# Reading a minibinder interface on a Tn5 transposase dimerisation domain

The target, an alphaproteobacterial protein containing a Tn5 transposase dimerisation domain: MVKLIAVYCILAWRVFWTTMIGRSAPRADPHLAVTDHEIALLDRLVPDLPAGERSLFAYVVKIARLGGYIARSRDPPPGNLVMWRGFARLTDIALGAALAQTSPGCG

The starting binder, 68 residues long: DEILVKVFPAMGKATATAVKVTKFLSNGDHDSKEAKKKLSEALKKLEKEYQKVVELEEKLLKELVEEA

Folding the sequences together gives this model.
Amino acid sequence: MVKLIAVYCILAWRVFWTTMIGRSAPRADPHLAVTDHEIALLDRLVPDLPAGERSLFAYVVKIARLGGYIARSRDPPPGNLVMWRGFARLTDIALGAALAQTSPGCG
Amino acid sequence: DEILVKVFPAMGKATATAVKVTKFLSNGDHDSKEAKKKLSEALKKLEKEYQKVVELEEKLLKELVEEA
Repeated sequence: MVKLIAVYCILAWRVFWTTMIGRSAPRADPHLAVTDHEIALLDRLVPDLPAGERSLFAYVVKIARLGGYIARSRDPPPGNLVMWRGFARLTDIALGAALAQTSPGCG
Repeated sequence: DEILVKVFPAMGKATATAVKVTKFLSNGDHDSKEAKKKLSEALKKLEKEYQKVVELEEKLLKELVEEA
């Protein structure tokens, strides 16, 4: 119970952080919000940005799109709800990849 | 329960640094060589602190999987 609560607290914290820093420093290094493994996953899951688009905000948008964000030309930046959904989904996908390597019968 | 003891202090440390970085970006002199260097140092510190929290998250998730 407590461990699961802590995970959700970390996810909420990451949502707050990525929403804020993505707006304040959109061209910063994406490692401010994601790990190398998460970058690789996002590049595979949301491949609709051109090669070489490595900005922090580009990865913030990729996370949001996992959460249902529709990036139309006049849309505001992603909000906390879609970022939370995107981070939760990304976390589940990363966890599923780890399970596939260690627990083949789970499923 | 060592992961849980470390998680919230690590989040607090990273949050404090994040607030400083955000204020610097909003209010600070962004254009000087000194300001850019100070920002770069702060961003590297923040990256380390953020990645530490993510490491702890990953450990918690692995423990939850092992319990399932």

The binder lays two helices along the target. The site runs from target K3, V7 and I10, past W13 and W17, to H31 through T35, and also includes A94 through L99. All structures and outcomes here come from computational prediction and may not match real binding. Each trial mutates the reference, the best design so far.

## 1. Binder positions 50, 54 and 64

Is Y50->F/V54->M/L64->I predicted to be tolerated without loss of affinity? Yes, and predicted affinity even improves, making this the reference. On the second helix, F50 gives up tyrosine's hydrogen bonds to target R14 and the A33 backbone, keeps W13, W17, L32 and A33, and adds V34. M54 and I64 keep their predecessors' partners. A wholly nonpolar ring may suit this greasy patch, though the mutations share the credit.

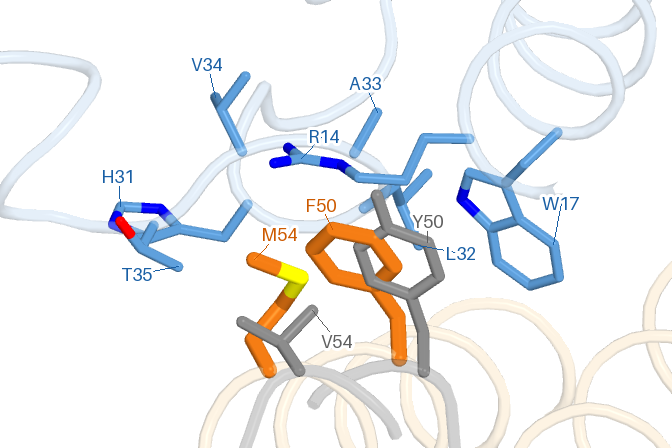
Y50->F/V54->M beside target R14, W17 and H31 through T35, with old side chains gray, new ones orange and target residues blue. Here and below, any dashes link polar atoms that lie close in one sampled model; the text goes by what most predictions agree on, which may be fewer bonds.

## 2. Binder positions 47 and 60

How does modelled binding shift, if at all, with E47->K/L60->D? It shifts downward, so the reference stays. K47 turns a like-charge pairing with target D29 into a salt bridge, but D60 loses leucine's contact with target A6 and V7. Putting charge against that nonpolar surface may cost more than the bridge earns.

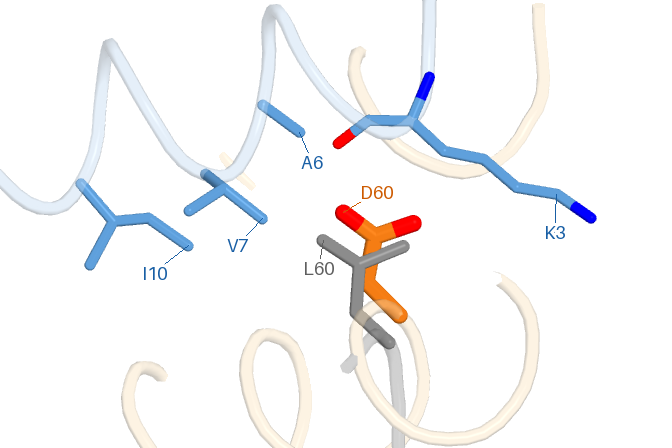
L60->D beside target K3, A6, V7 and I10.

## 3. Binder position 67

Is the E67->D variant expected to bind more strongly? No, it is predicted to bind about as well, and is not kept. Near the binder's C-terminus, the shorter acid loses packing against target K3 but retains the salt bridge, suggesting that charge matters more than length.

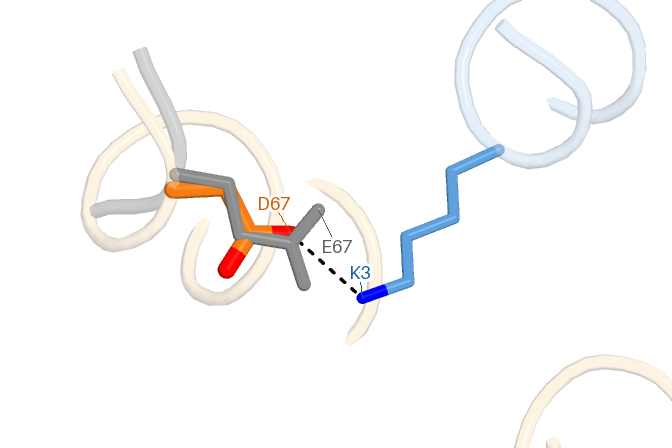
E67->D beside target K3.

## 4. Binder positions 14 and 50

Does A14->V/F50->D sacrifice predicted binding strength? Yes, a great deal in the model, and the pair is discarded. V14, on the first helix, loses target W17, while D50 retains only W13 of the ring's partners. Aspartate probably cannot replace a broad hydrophobic surface, and valine may add crowding.

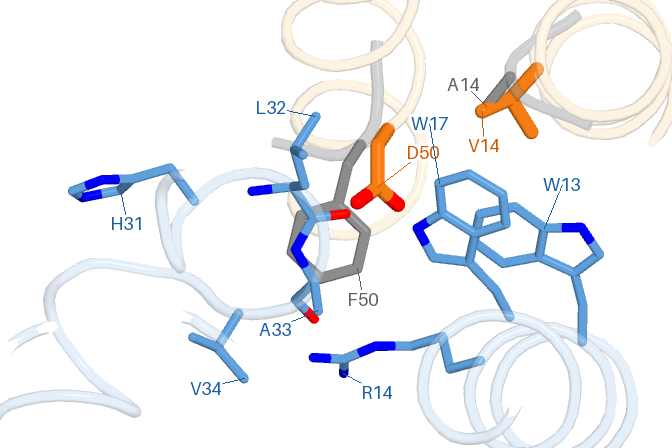
A14->V/F50->D beside target W13, W17 and H31 through V34.

## 5. Binder position 14

How would you describe the impact of A14->R on binding? Strongly negative, the model predicts, so alanine stays. Alanine nestles against target W13 and W17, whereas arginine touches only W13, and binder F8 and A18 lose contacts too. There seems to be little room for a long, charged side chain.

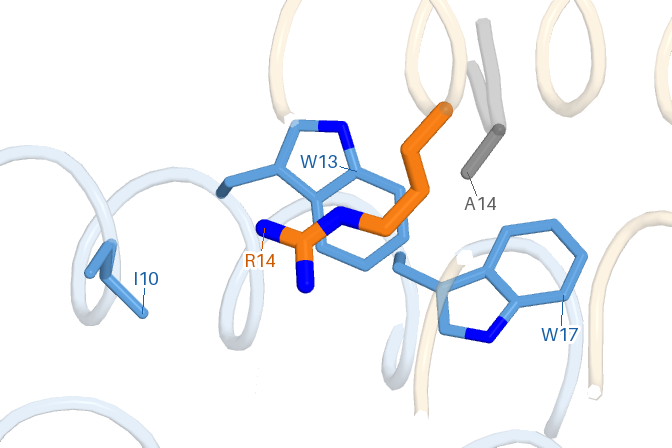
A14->R beside target I10, W13 and W17.

## 6. Binder positions 7 and 47

Does predicted affinity survive V7->I/E47->L intact? No, the model shows a loss, and the reference holds. Binder I7 still meets target I10, and L47 sheds the like-charge pairing with target D29 while adding L32. However, binder Q51 loses its hydrogen bond to the target H31 backbone, and binder A14 loses W13, which may outweigh the local gains.

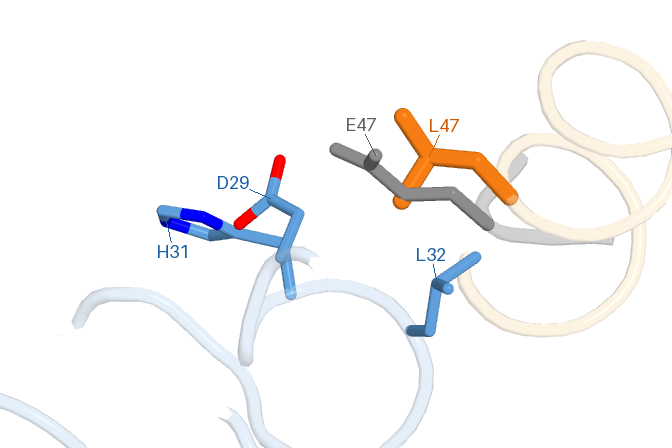
E47->L beside target D29, H31 and L32.

## 7. Binder positions 46 and 65

Which way, if any, does computed binding move with L46->A/V65->A? It moves upward, giving a new reference. A46 keeps target W17 but releases I21 and L32, while binder L43 and E47 pick up L32. A65 adds target A98 to L99. Smaller side chains may let the second helix settle closer, though neither is tested alone.

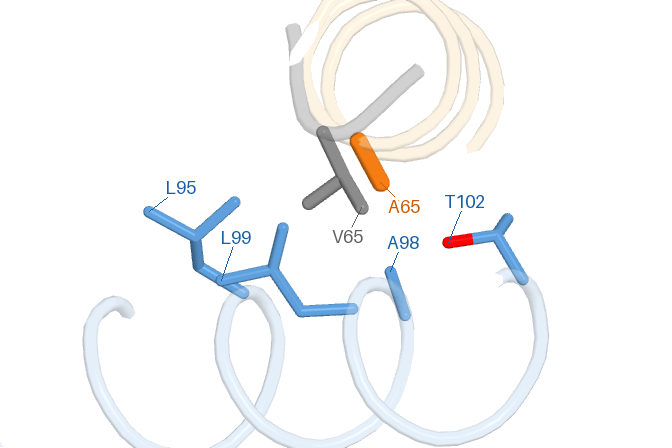
V65->A beside target L95, A98, L99 and T102.

## 8. Binder positions 1 and 22

Is D1->S/T22->E predicted to be a stronger binder? Yes, stronger in the model, and both mutations carry forward. Position 1 only grazes target K3, before and after. On the first helix, T22 merely brushes target M20 and S24, whereas E22 forms a salt bridge with R23. That pairing is a plausible, unisolated source of the gain.

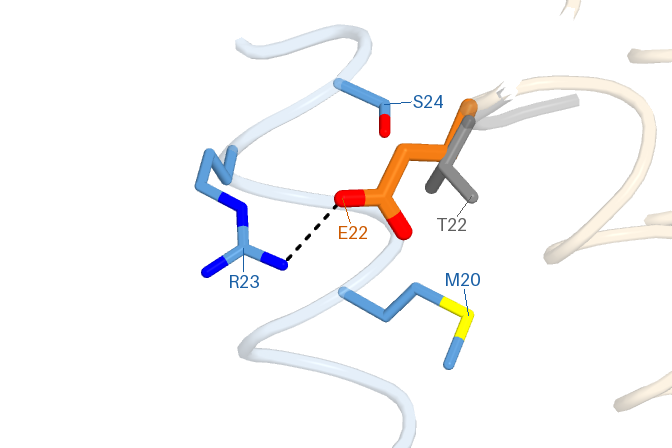
T22->E beside target M20, R23 and S24.

## 9. Binder positions 14 and 18

Does A14->G/A18->M cost any modelled binding strength? No, predicted strength is roughly preserved, and the reference stays. G14 loses alanine's packing on the target tryptophans, while M18 meets the same target W17, M20 and I21 as before. New contacts, including a backbone hydrogen bond from binder M11 to target W13, may compensate.

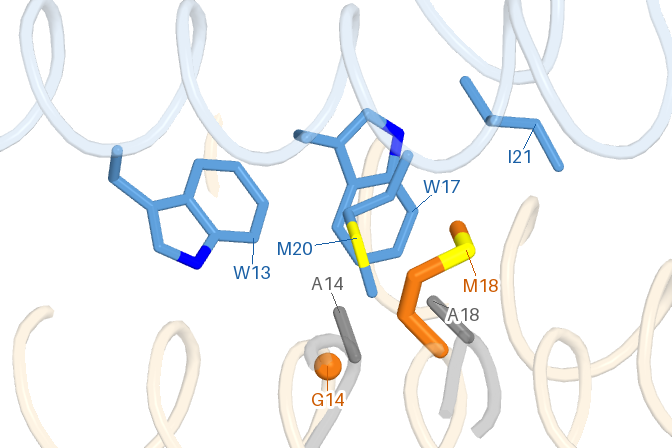
A14->G/A18->M beside target W13, W17, M20 and I21.

## 10. Binder positions 47 and 67

What impact is E47->D/E67->P expected to have on binding? A strongly negative one by prediction, so it is dropped. D47 loses target H31, and binder Q51 loses its bond to the target V34 backbone. P67 abandons the salt bridge to target K3. Proline also lacks a backbone NH and may fray the helix end.

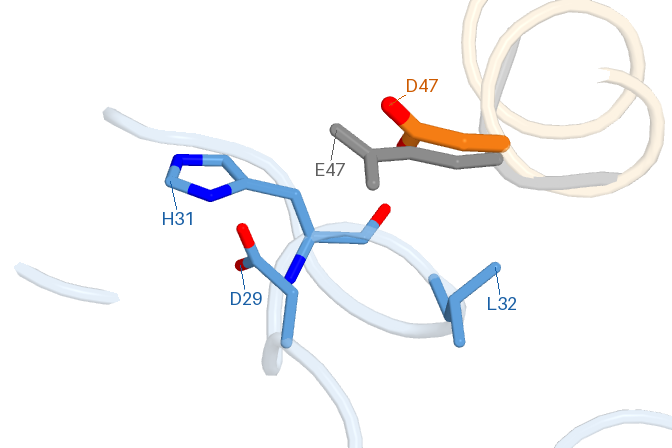
E47->D beside target D29, H31 and L32.

## 11. Binder positions 46, 54 and 65

Is A46->S/M54->L/A65->H tolerated in the model? No, predicted affinity falls sharply, and none is kept. S46 loses target W17, L54 keeps R14 but loses T35, and H65 loses A98 and only skims L99. Polar replacements probably suit the two alanine sites poorly, and branched leucine may lack methionine's reach.

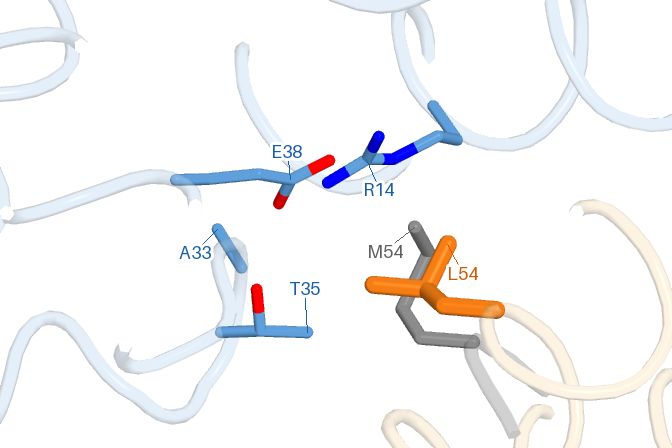
M54->L beside target R14, A33, T35 and E38.

## 12. Binder positions 51 and 66

Can you tell how predicted binding shifts with Q51->T/E66->Q? It shifts downward, leaving the reference in place. Q51 hydrogen-bonds to the backbone of target H31 and V34, while the shorter threonine makes no lasting contact. Position 66 grazes target T102 either way, so the missing bonds are the likelier cause.

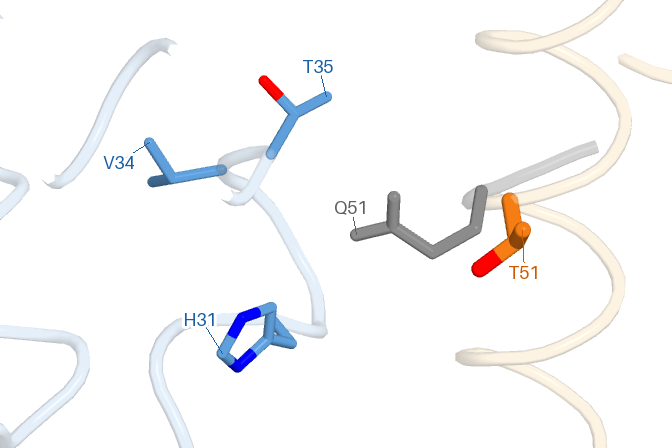
Q51->T beside target H31, V34 and T35.

## 13. Binder positions 51 and 64

Does the model make Q51->L/I64->V a stronger binder? No, it predicts a much weaker one, which is set aside. Leucine's side chain cannot make glutamine's hydrogen bonds. V64 keeps target K3 but loses L4, and binder L61 and A65 lose target A94, L95 and A98. Both the middle and end of the helix appear to loosen.

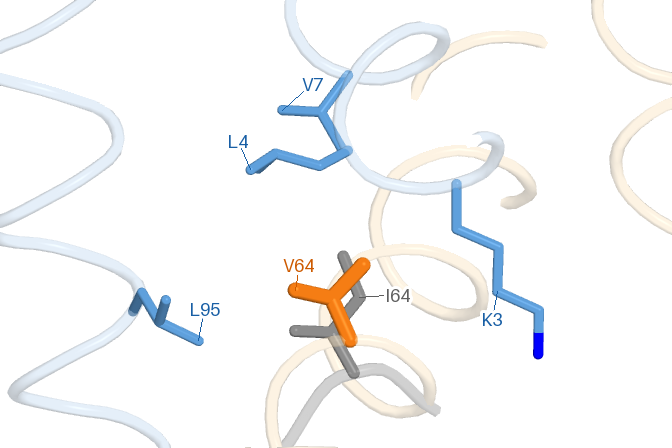
I64->V beside target K3, L4, V7 and L95.

## 14. Binder positions 11 and 67

Does M11->Y/E67->Y sacrifice computed binding strength? Yes, the predicted loss is large, and the reference stands. Flexible M11 touches target I10 and W13, but the rigid tyrosine keeps only W13. Y67 trades the salt bridge with target K3 for a backbone hydrogen bond. Poorer fit and lost charge could both contribute.

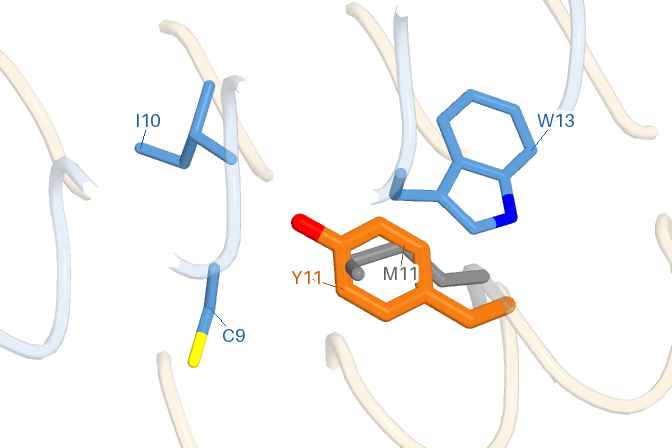
M11->Y beside target C9, I10 and W13.

## 15. Binder positions 64 and 66

How would you rate the effect of I64->Q/E66->K on binding? Very negative, according to the prediction, so neither is adopted. Q64 loses target L4 and hardly reaches K3, and neighboring binder L60, L61 and A65 shed contacts. K66 loses only a glancing touch on target T102, which points to the hydrophobic side chain at 64 as the greater loss.

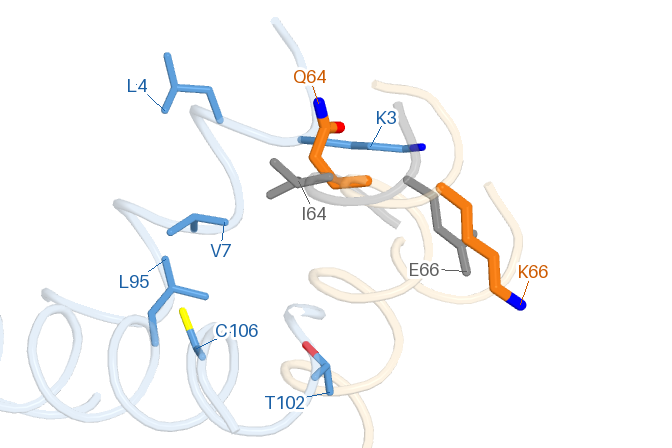
I64->Q/E66->K beside target K3, L4, V7, L95 and T102.

## 16. Binder position 18

Is A18->G tolerated without loss of predicted affinity? Yes, and modelled affinity improves, so this becomes the reference. Glycine only brushes target W17, M20 and I21, where alanine sat snugly, but binder E22 gains target M20 and S24, and binder L25 gains A25. The first helix may reseat favorably. Simple crowding is an incomplete explanation, since methionine was tolerated here alongside A14->G.

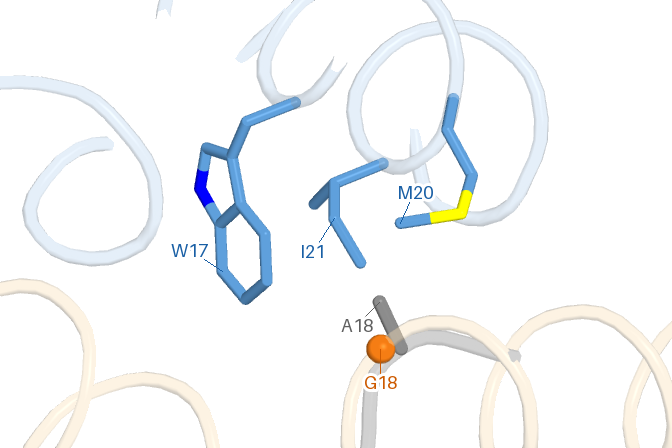
A18->G beside target W17, M20 and I21.

## 17. Binder positions 21, 46 and 50

Where does predicted binding go with V21->E/A46->M/F50->L? Steeply downward, and the reference is unchanged. E21 loses a faint touch on target I21, which M46 picks up. L50 loses target V34, and binder F8, A14 and T15 lose contacts. Extra bulk at 46 and the missing ring at 50 may together unsettle the fit around target W17.

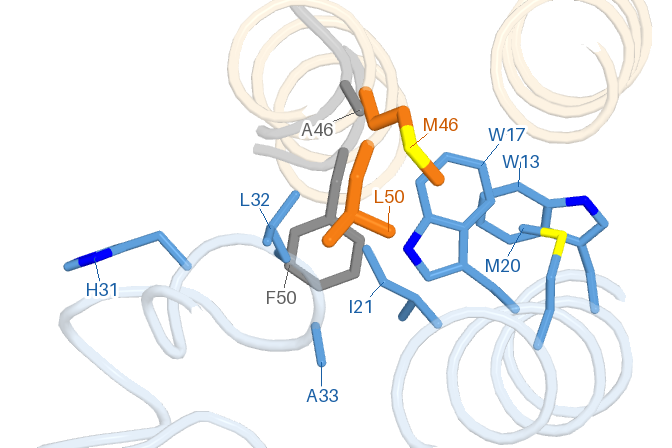
A46->M/F50->L beside target W13, W17, I21, L32 and A33.

## 18. Binder position 38

Is the K38->E variant stronger in the prediction? No, it is expected to bind about as well, and is not kept. Neither side chain on the second helix holds a contact with the target, which probably explains why reversing the charge matters so little.

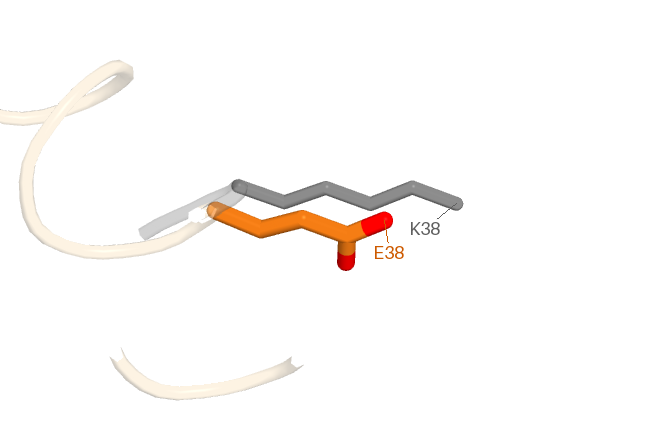
K38->E, with no target residue near enough to draw.

## What the predictions favor

The best design comes from trial 16 and carries D1->S/A18->G/T22->E/L46->A/Y50->F/V54->M/L64->I/V65->A. It is predicted to bind far better than the start, with a confidently modelled interface.

Its sequence: SEILVKVFPAMGKATATGVKVEKFLSNGDHDSKEAKKKLSEALKKAEKEFQKVMELEEKLLKEIAEEA

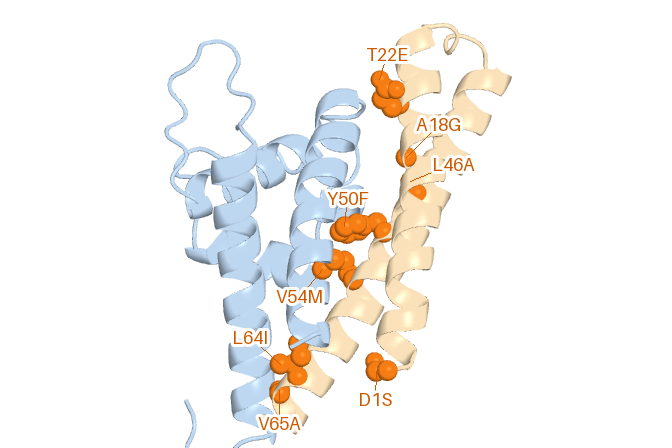
The final complex, with the target pale blue, the binder pale orange and side chains that differ from the start as orange spheres.

Around target W13, W17 and L32 through V34, the predictions favor phenylalanine at binder position 50, flanked by methionines at 11 and 54 and small residues at 14, 18 and 46. Binder Q51 supplies hydrogen bonds to the target backbone. Further along, they favor hydrophobic L60, L61 and I64 against target K3, L4, V7, A94 and L95, with a small A65 against A98 and L99.

At the edges, they favor an acid at binder 67 for target K3, and perhaps glutamate at 22, near target M20, R23 and S24. They discourage bulk at binder 14, polar or charged replacements for the hydrophobic contacts, and losing Q51. Removing the like-charge pairing of binder E47 with target D29 brings no net gain in the combinations tried. Most mutations come in groups, so the evidence for individual positions is firmest at 14, 18 and 67.